Side-chain choices in a nanobody against FliW

An exposed stretch of β-strand poses two chemical problems for a binder: its backbone needs precisely aligned hydrogen-bond partners, while its side chains need neighbours of suitable shape and polarity. At this site on the flagellar assembly factor FliW, from Nocardioidaceae, the strands carry valines and a leucine, and acidic residues lie in the helices and loops nearby. All structures and rankings here are computed predictions, and none has been tested by experiment.

The target sequence is: MTAATTEAPAVETVPTLEMVQPILGFPAARHFTIVDHHDSLLRTLQCLDDTDLRFLVVPPNVFYPDYAPVVSDQVVEDLEITAESDVLLLVLLSAPDGLATATVNLRAPLVINVRTRRAAQVVLEDQDHPLAAPLQS

The starting nanobody is: QLQLVESGGGLVQPGGSLRLSCEASGFPFSLLAFGWYRQAPGKQRELVAFINTDSTTNYADSVKGRFTISRDNAKNTVYLQMNSLRPEDTAIYYCAAYRRLGDLAIAYWGKGTPVTVSS

This is the structural model for those sequences.
């Protein structure tokens, strides 16, 4: 005899990222989802803790194919990365005057473990990467 | 887990030579690239020499012709042969290993071995 439980509304299976290291300037924004845009490499990183907060992001390797940020083993451990298939890189995009003049922040990539859904913004202080690289290199 | 152990540092007179060693364990050695870095007091850590998985090398201008990086895959060891040493080569020397993981490179660091060049 099982106790009857009221069926709660089904929670949508929206992939939620947890920021182990927050985005600079937004320490309280911990949970995000990624929204893809049709026919575009642009994605929106939508905060679930603050529905007014969102960032435009892109995969950097499409525009900068040699981009290979160096991270510490602590970052790998914190994100629980165990295989290359775990890794997704995204960079913040700034386009205040539209996409023709958009820039990306190659100095502070978002490193995401797609399997564990853990993510971090990693600041690459000792590497030669610009804060505002042109979207078209 | 990948570990790096440096050795071979010490005190040497100007014009002398030292050979630094870095033994790597805990990951397949042939899949790693290596760098020797140095840091003098009050200065930023700087790359001295780099050796890739295919044994191609690169050197800082300040050490070209005097320093040679090499690797011995059978002994899991990277070497830095330092000749014609100068007082400005005085620093703590660090071995770094780089493991590629897809689009990331992961850096691992040794604890360092001090080198003093002094008359």
């Amino acid at each position: 005899m099982t106790a009857a439980t009221t069926e709660a509304p089904a929670v949508e299976t929206v992939p939620t990222l947890e920021m182990v290291q927050p985005i600079l300037g937004f320490p309280a924004a911990r949970h995000f989802t990624i929204v893809d845009h049709h026919d575009s490499l642009l994605r929106t990183l939508q905060c679930l803790d603050d529905t007014d907060l969102r960032f435009l992001v892109v995969p950097p390797n499409v525009f900068y194919p040699d981009y290979a940020p160096v991270v510490s083993d602590q970052v790998v451990e914190d994100l629980e990365i165990t295989a290359e298939s775990d890794v997704l890189l995204l960079v913040l995009l700034s386009a205040p005057d539209g996409l023709a003049t958009a820039t990306v922040n190659l100095r502070a990539p978002l490193v995401i473990n797609v399997r564990t859904r853990r993510a971090a913004q990693v600041v690459l202080e000792d590497q030669d990467h610009p804060l505002a690289a042109p979207l078209q290199s | 887990q990948l570990q790096l152990v440096e050795s071979g540092g010490g005190l040497v007179q100007p014009g002398g030579s030292l050979r630094l060693s870095c033994e790597a364990s805990g990951f397949p050695f042939s899949l790693l690239a290596f760098g020797w870095y140095r840091q003098a007091p009050g200065k930023q850590r700087e790359l001295v020499a780099f050796i890739n998985t295919d044994s191609t090398t690169n050197y800082a201008d300040s050490v070209k012709g005097r320093f040679t990086i090499s690797r011995d895959n059978a002994k899991n060891t990277v070497y830095l042969q330092m000749n014609s040493l100068r007082p400005e080569d005085t620093a703590i020397y660090y071995c770094a290993a780089y493991r590629r993981l897809g689009d990331l490179a992961i850096a691992y660091w040794g604890k360092g071995t001090p080198v003093t060049v002094s008359s």

Residues are numbered sequentially along each chain, without an antibody scheme. The starting design meets FliW through its CDR3 loop. Binder Ala105 and Ala107 pair with the target backbone, and binder Leu104 rests against target Val71, Val87 and Val111. Each trial alters the working design, the best variant so far, and is compared with it.

The first trial combines Arg99Leu and Asp103Tyr. Arg99 has no lasting contact with FliW, while Asp103 lies against target Asn61. The variant ranks about level, so the working design stays. Leu99 also finds no steady partner and Tyr103 still meets Asn61, which may explain why little changes.

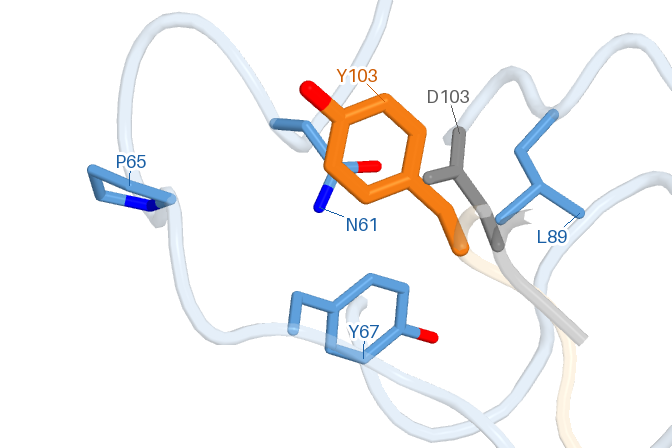
Asp103Tyr, with the old side chain in gray, the new one in orange, and target Asn61, Pro65, Tyr67 and Leu89 in blue. Each close-up shows one of several predicted models, with close polar atoms joined by dashes; some don't hold up in repeat predictions, and the text doesn't count them.

The second trial pairs Asp103Tyr, beside target Asn61, with Gly102Leu, at a glycine that grazes target Glu84. It ranks far worse, and no reliable binding mode is predicted. Since the tyrosine is tolerated in the first trial, suspicion falls on Leu102: the loop may need glycine's small size or backbone freedom.

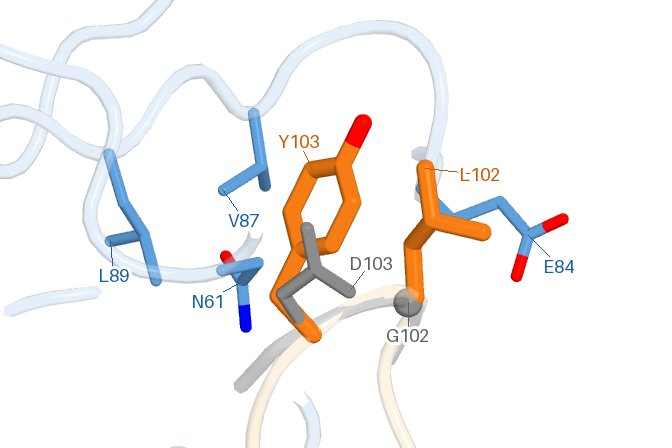
Gly102Leu and Asp103Tyr, overlaid on the working design's pose, with target Asn61, Glu84, Val87 and Leu89.

Arg100Tyr and Asp103Ser come next, replacing an arginine that brushes target Ala68 and the aspartate against target Asn61. This pair scores below the working design. The model cannot place the variant with confidence, so contacts do not show which substitution is responsible.

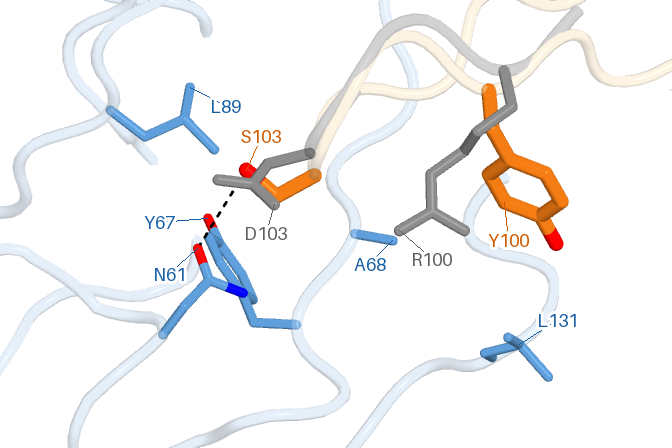
Arg100Tyr and Asp103Ser, with target Asn61, Tyr67, Ala68 and Leu89.

The fourth trial makes Ala105Ile alone. The alanine touches target Val70, and its backbone hydrogen-bonds to those of target Pro69 and Val71. The variant ranks far better and becomes the working design. Ile105 keeps these interactions and also reaches target Ala68. It probably buries more nonpolar surface, and its β-branched shape suits an extended backbone.

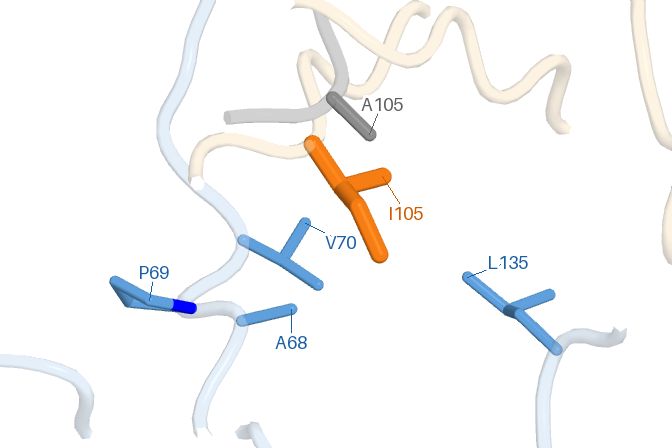
Ala105Ile, with target Ala68, Pro69, Val70 and Leu135.

Gly102Asp and Tyr108Phe alter the glycine near target Glu84 and a tyrosine lying against target Asp73. The result scores far below the working design and has no dependable pose. Aspartate could repel Glu84, but leucine also fares badly here, so loss of glycine is the simpler inference. A cost from Phe108 cannot be excluded.

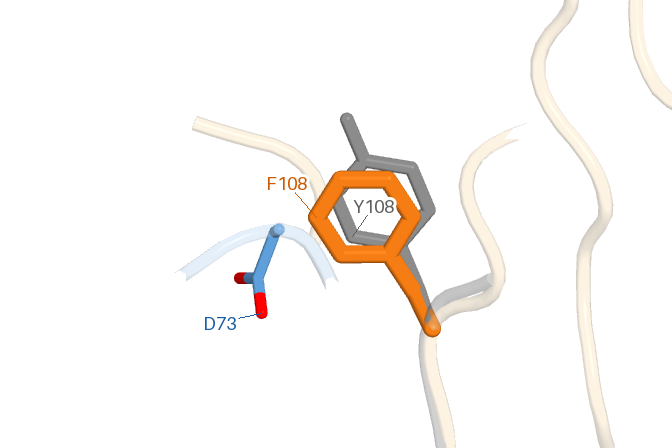
Tyr108Phe, overlaid on the working design's pose, with target Asp73.

The sixth trial joins Leu104Ile to Ile105Trp. Leu104 now sits among target Val71, Val87 and Leu89, while Ile105 covers target Ala68 and Val70. Together the substitutions rank worse. Ile104 trades Val71 for target Pro69, and Trp105 retains its predecessor's partners and backbone bonds. The indole may be too bulky for a close fit, although this trial does not separate the two changes.

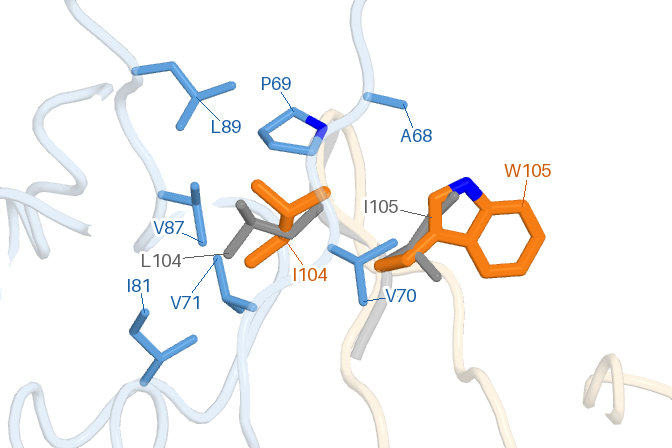
Leu104Ile and Ile105Trp, with target Ala68, Pro69, Val70, Val71, Val87 and Leu89.

Leu101Arg replaces a leucine that leans on target Ala83 and Glu84. It ranks far worse, leaving the nanobody's placement uncertain. Although the glutamate offers an opposite charge, the position seems to call for nonpolar packing, which the carbon atoms of a glutamate side chain can also support.

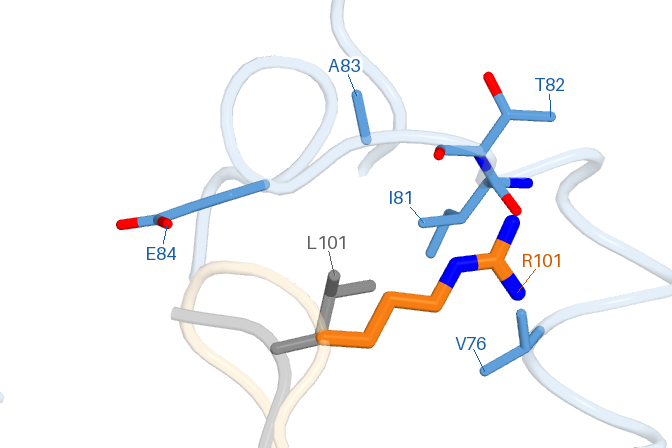
Leu101Arg, overlaid on the working design's pose, with target Val76, Ile81, Ala83 and Glu84.

In the eighth trial, Asp103Tyr accompanies Ile105Ala. Asp103 at this stage only skims target Asn61 and several nearby residues, whereas Ile105 packs against target Ala68 and Val70. The variant falls far below the working design. Its pose shifts, Tyr103 meets Asn61, and Ala105 keeps the backbone bonds but loses Ala68. In light of the fourth trial, removing the isoleucine is the likely cause.

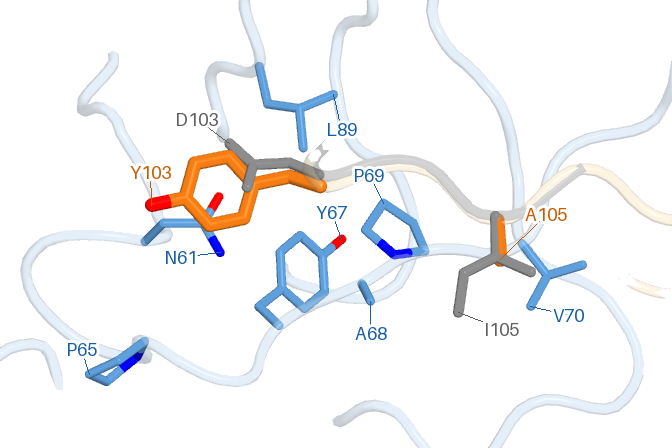
Asp103Tyr and Ile105Ala, with target Asn61, Tyr67, Ala68, Pro69 and Val70.

Leu104Thr changes the residue nestled against target Val71, Val87 and Leu89. The ranking is far worse, and no convincing complex emerges. Threonine is shorter and carries a hydroxyl, so it probably underfills this hydrophobic patch while bringing a polar group into it.

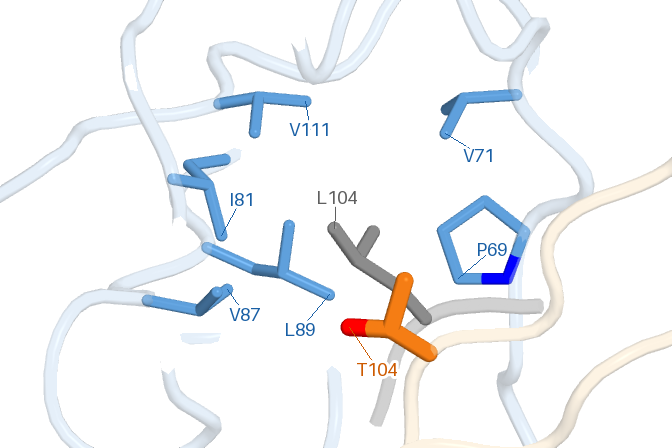
Leu104Thr, overlaid on the working design's pose, with target Val71, Val87, Leu89 and Val111.

The tenth trial combines Asn58Trp, at a CDR2 position without a steady target contact, and Ile106Arg, at a residue touching target Asp73 and Val76. It scores far below the working design, with no trustworthy pose. Lost nonpolar contact with Val76 is a plausible reason, though the tryptophan may contribute.

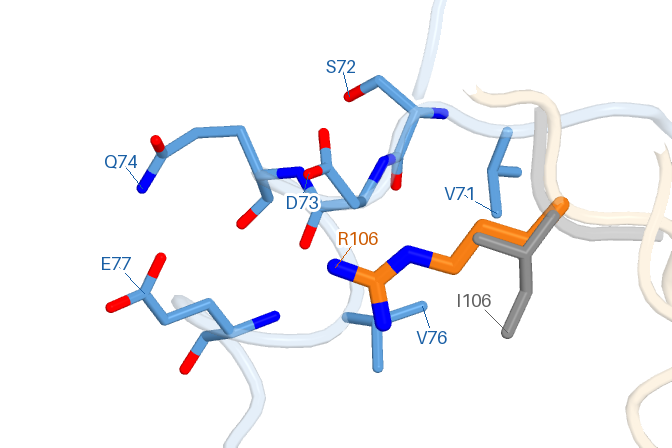
Ile106Arg, overlaid on the working design's pose, with target Asp73, Val76 and Glu77.

Leu104Ile is then paired with Ile106Val. The leucine contacts target Val71, Val87 and Leu89, and the isoleucine meets the helical target residues Asp73 and Val76. This variant ranks better, and both substitutions are carried forward. Ile104 holds Val87 and Leu89, and Val106 keeps both partners, so the contacts do not explain the gain. The result does suggest that tryptophan is the liability in the sixth trial.

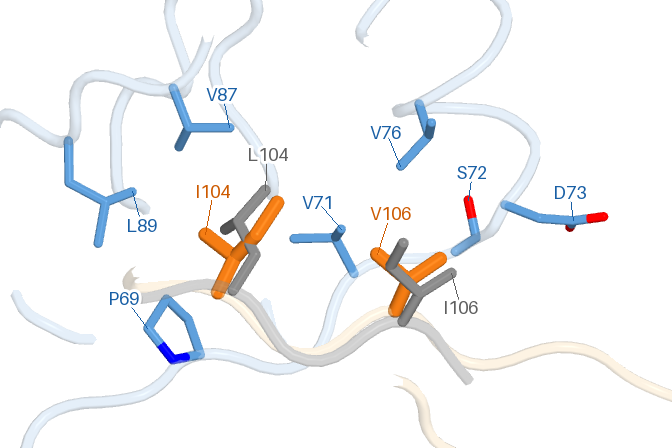
Leu104Ile and Ile106Val, with target Val71, Asp73, Val76, Val87 and Leu89.

The twelfth trial, Ile104Pro, replaces the new isoleucine on target Val87 and Leu89. It ranks far worse and cannot be positioned reliably. Proline restricts the backbone and lacks an amide hydrogen, so it may distort the loop just where binder Ile105 pairs with FliW.

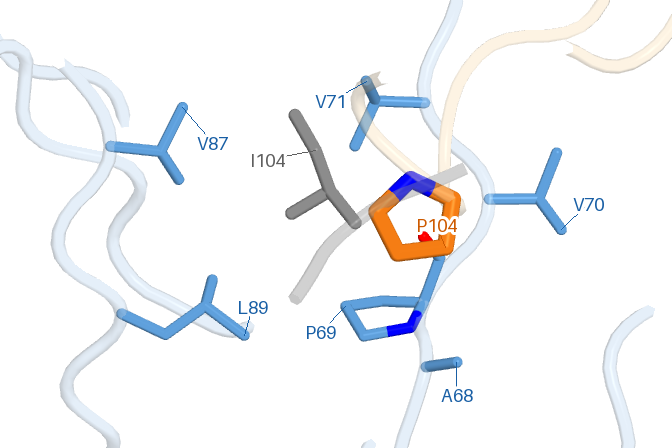
Ile104Pro, overlaid on the working design's pose, with target Pro69, Val71, Val87 and Leu89.

Asp103Glu and Ala107Arg follow. Asp103 now touches target Asn61 and Leu89, and Ala107 makes backbone hydrogen bonds with target Val71 and Asp73. The pair scores above the working design and is kept. Glu103 retains Asn61 alone. Arg107 loses the Asp73 bond but keeps the one to Val71, lies along target Val70 and forms a salt bridge with target Asp126. These added contacts are a likely source of the gain, but neither substitution is tested alone.

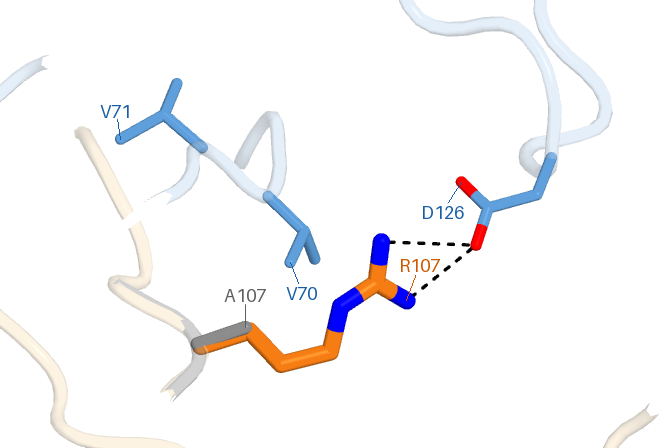
Ala107Arg, with target Val70, Val71 and Asp126.

The fourteenth trial makes Arg100Asp and Tyr108Ile, where the arginine lightly touches target Ala68 and the tyrosine rests on target Asp73. It ranks worse. Asp100 has no steady partner, while Ile108 still meets Asp73. Elsewhere, binder Leu101 and Gly102 lose their packing and hydrogen bond, respectively, with target Glu84, and binder Glu103 exchanges target Asn61 for a hydrogen bond to the backbone of target Leu89. The cost may therefore come from a rearrangement along the loop.

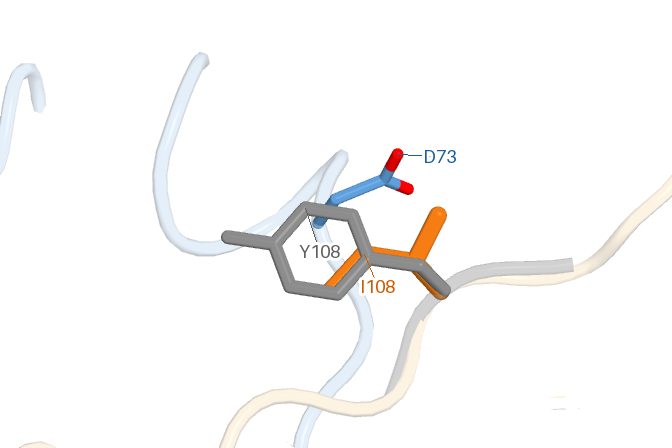
Tyr108Ile, with target Asp73.

Arg100Leu and Ile105Thr change the arginine that skirts target Ala68 and the isoleucine covering target Ala68 and Val70. The variant scores far below the working design. Leu100 makes no lasting contact, and Thr105 preserves the backbone bonds and Val70 but loses Ala68. Threonine is also β-branched, which suggests that branching without enough nonpolar surface is insufficient, although losing Arg100 may matter too.

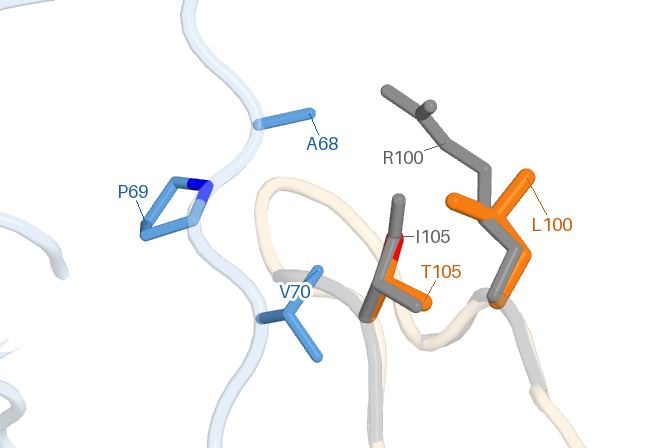
Arg100Leu and Ile105Thr, with target Ala68, Pro69 and Val70.

The best design overall is that of the thirteenth trial, carrying Asp103Glu, Leu104Ile, Ala105Ile, Ile106Val and Ala107Arg. It ranks far better than the start, and its interface is predicted with confidence.

Its sequence is: QLQLVESGGGLVQPGGSLRLSCEASGFPFSLLAFGWYRQAPGKQRELVAFINTDSTTNYADSVKGRFTISRDNAKNTVYLQMNSLRPEDTAIYYCAAYRRLGEIIVRYWGKGTPVTVSS

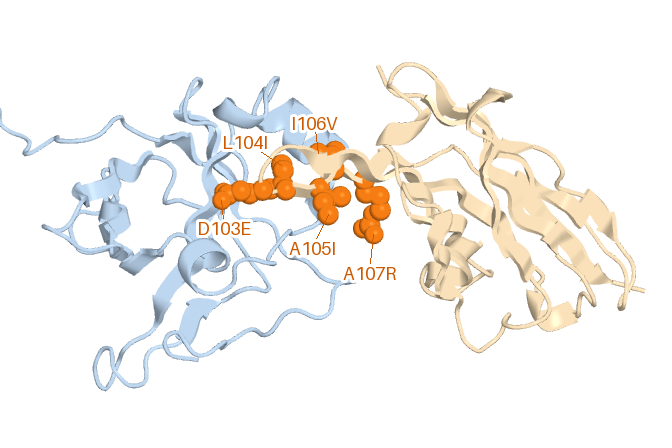
The final complex, with FliW in pale blue, the nanobody in pale orange and side chains that differ from the start as orange spheres.

The predictions favor a CDR3 whose positions 105 and 107 pair with the target backbone around Pro69 and Val71, supported by medium-sized aliphatic side chains. Isoleucine at 105, covering target Ala68 and Val70, has the clearest evidence. Alongside it, the favored binder has leucine at 101 against target Ile81 and Glu84, isoleucine or leucine at 104 against target Val87 and Leu89, and valine or isoleucine at 106 against target Val76. Arginine at 107, reaching target Asp126, is favored together with glutamate at 103. The binder also retains Arg100, Gly102, and the tyrosines at 98 and 108 that rest on target Val70 and Asp73.

The predictions disfavor arginine at 101, threonine or proline at 104, and alanine at 105. Paired substitutions argue, less firmly, against replacing Arg100 or Gly102, against tryptophan or threonine at 105, and against arginine at 106. On this acidic target, added positive charge appears useful where it leaves the nonpolar packing and backbone pairing largely intact.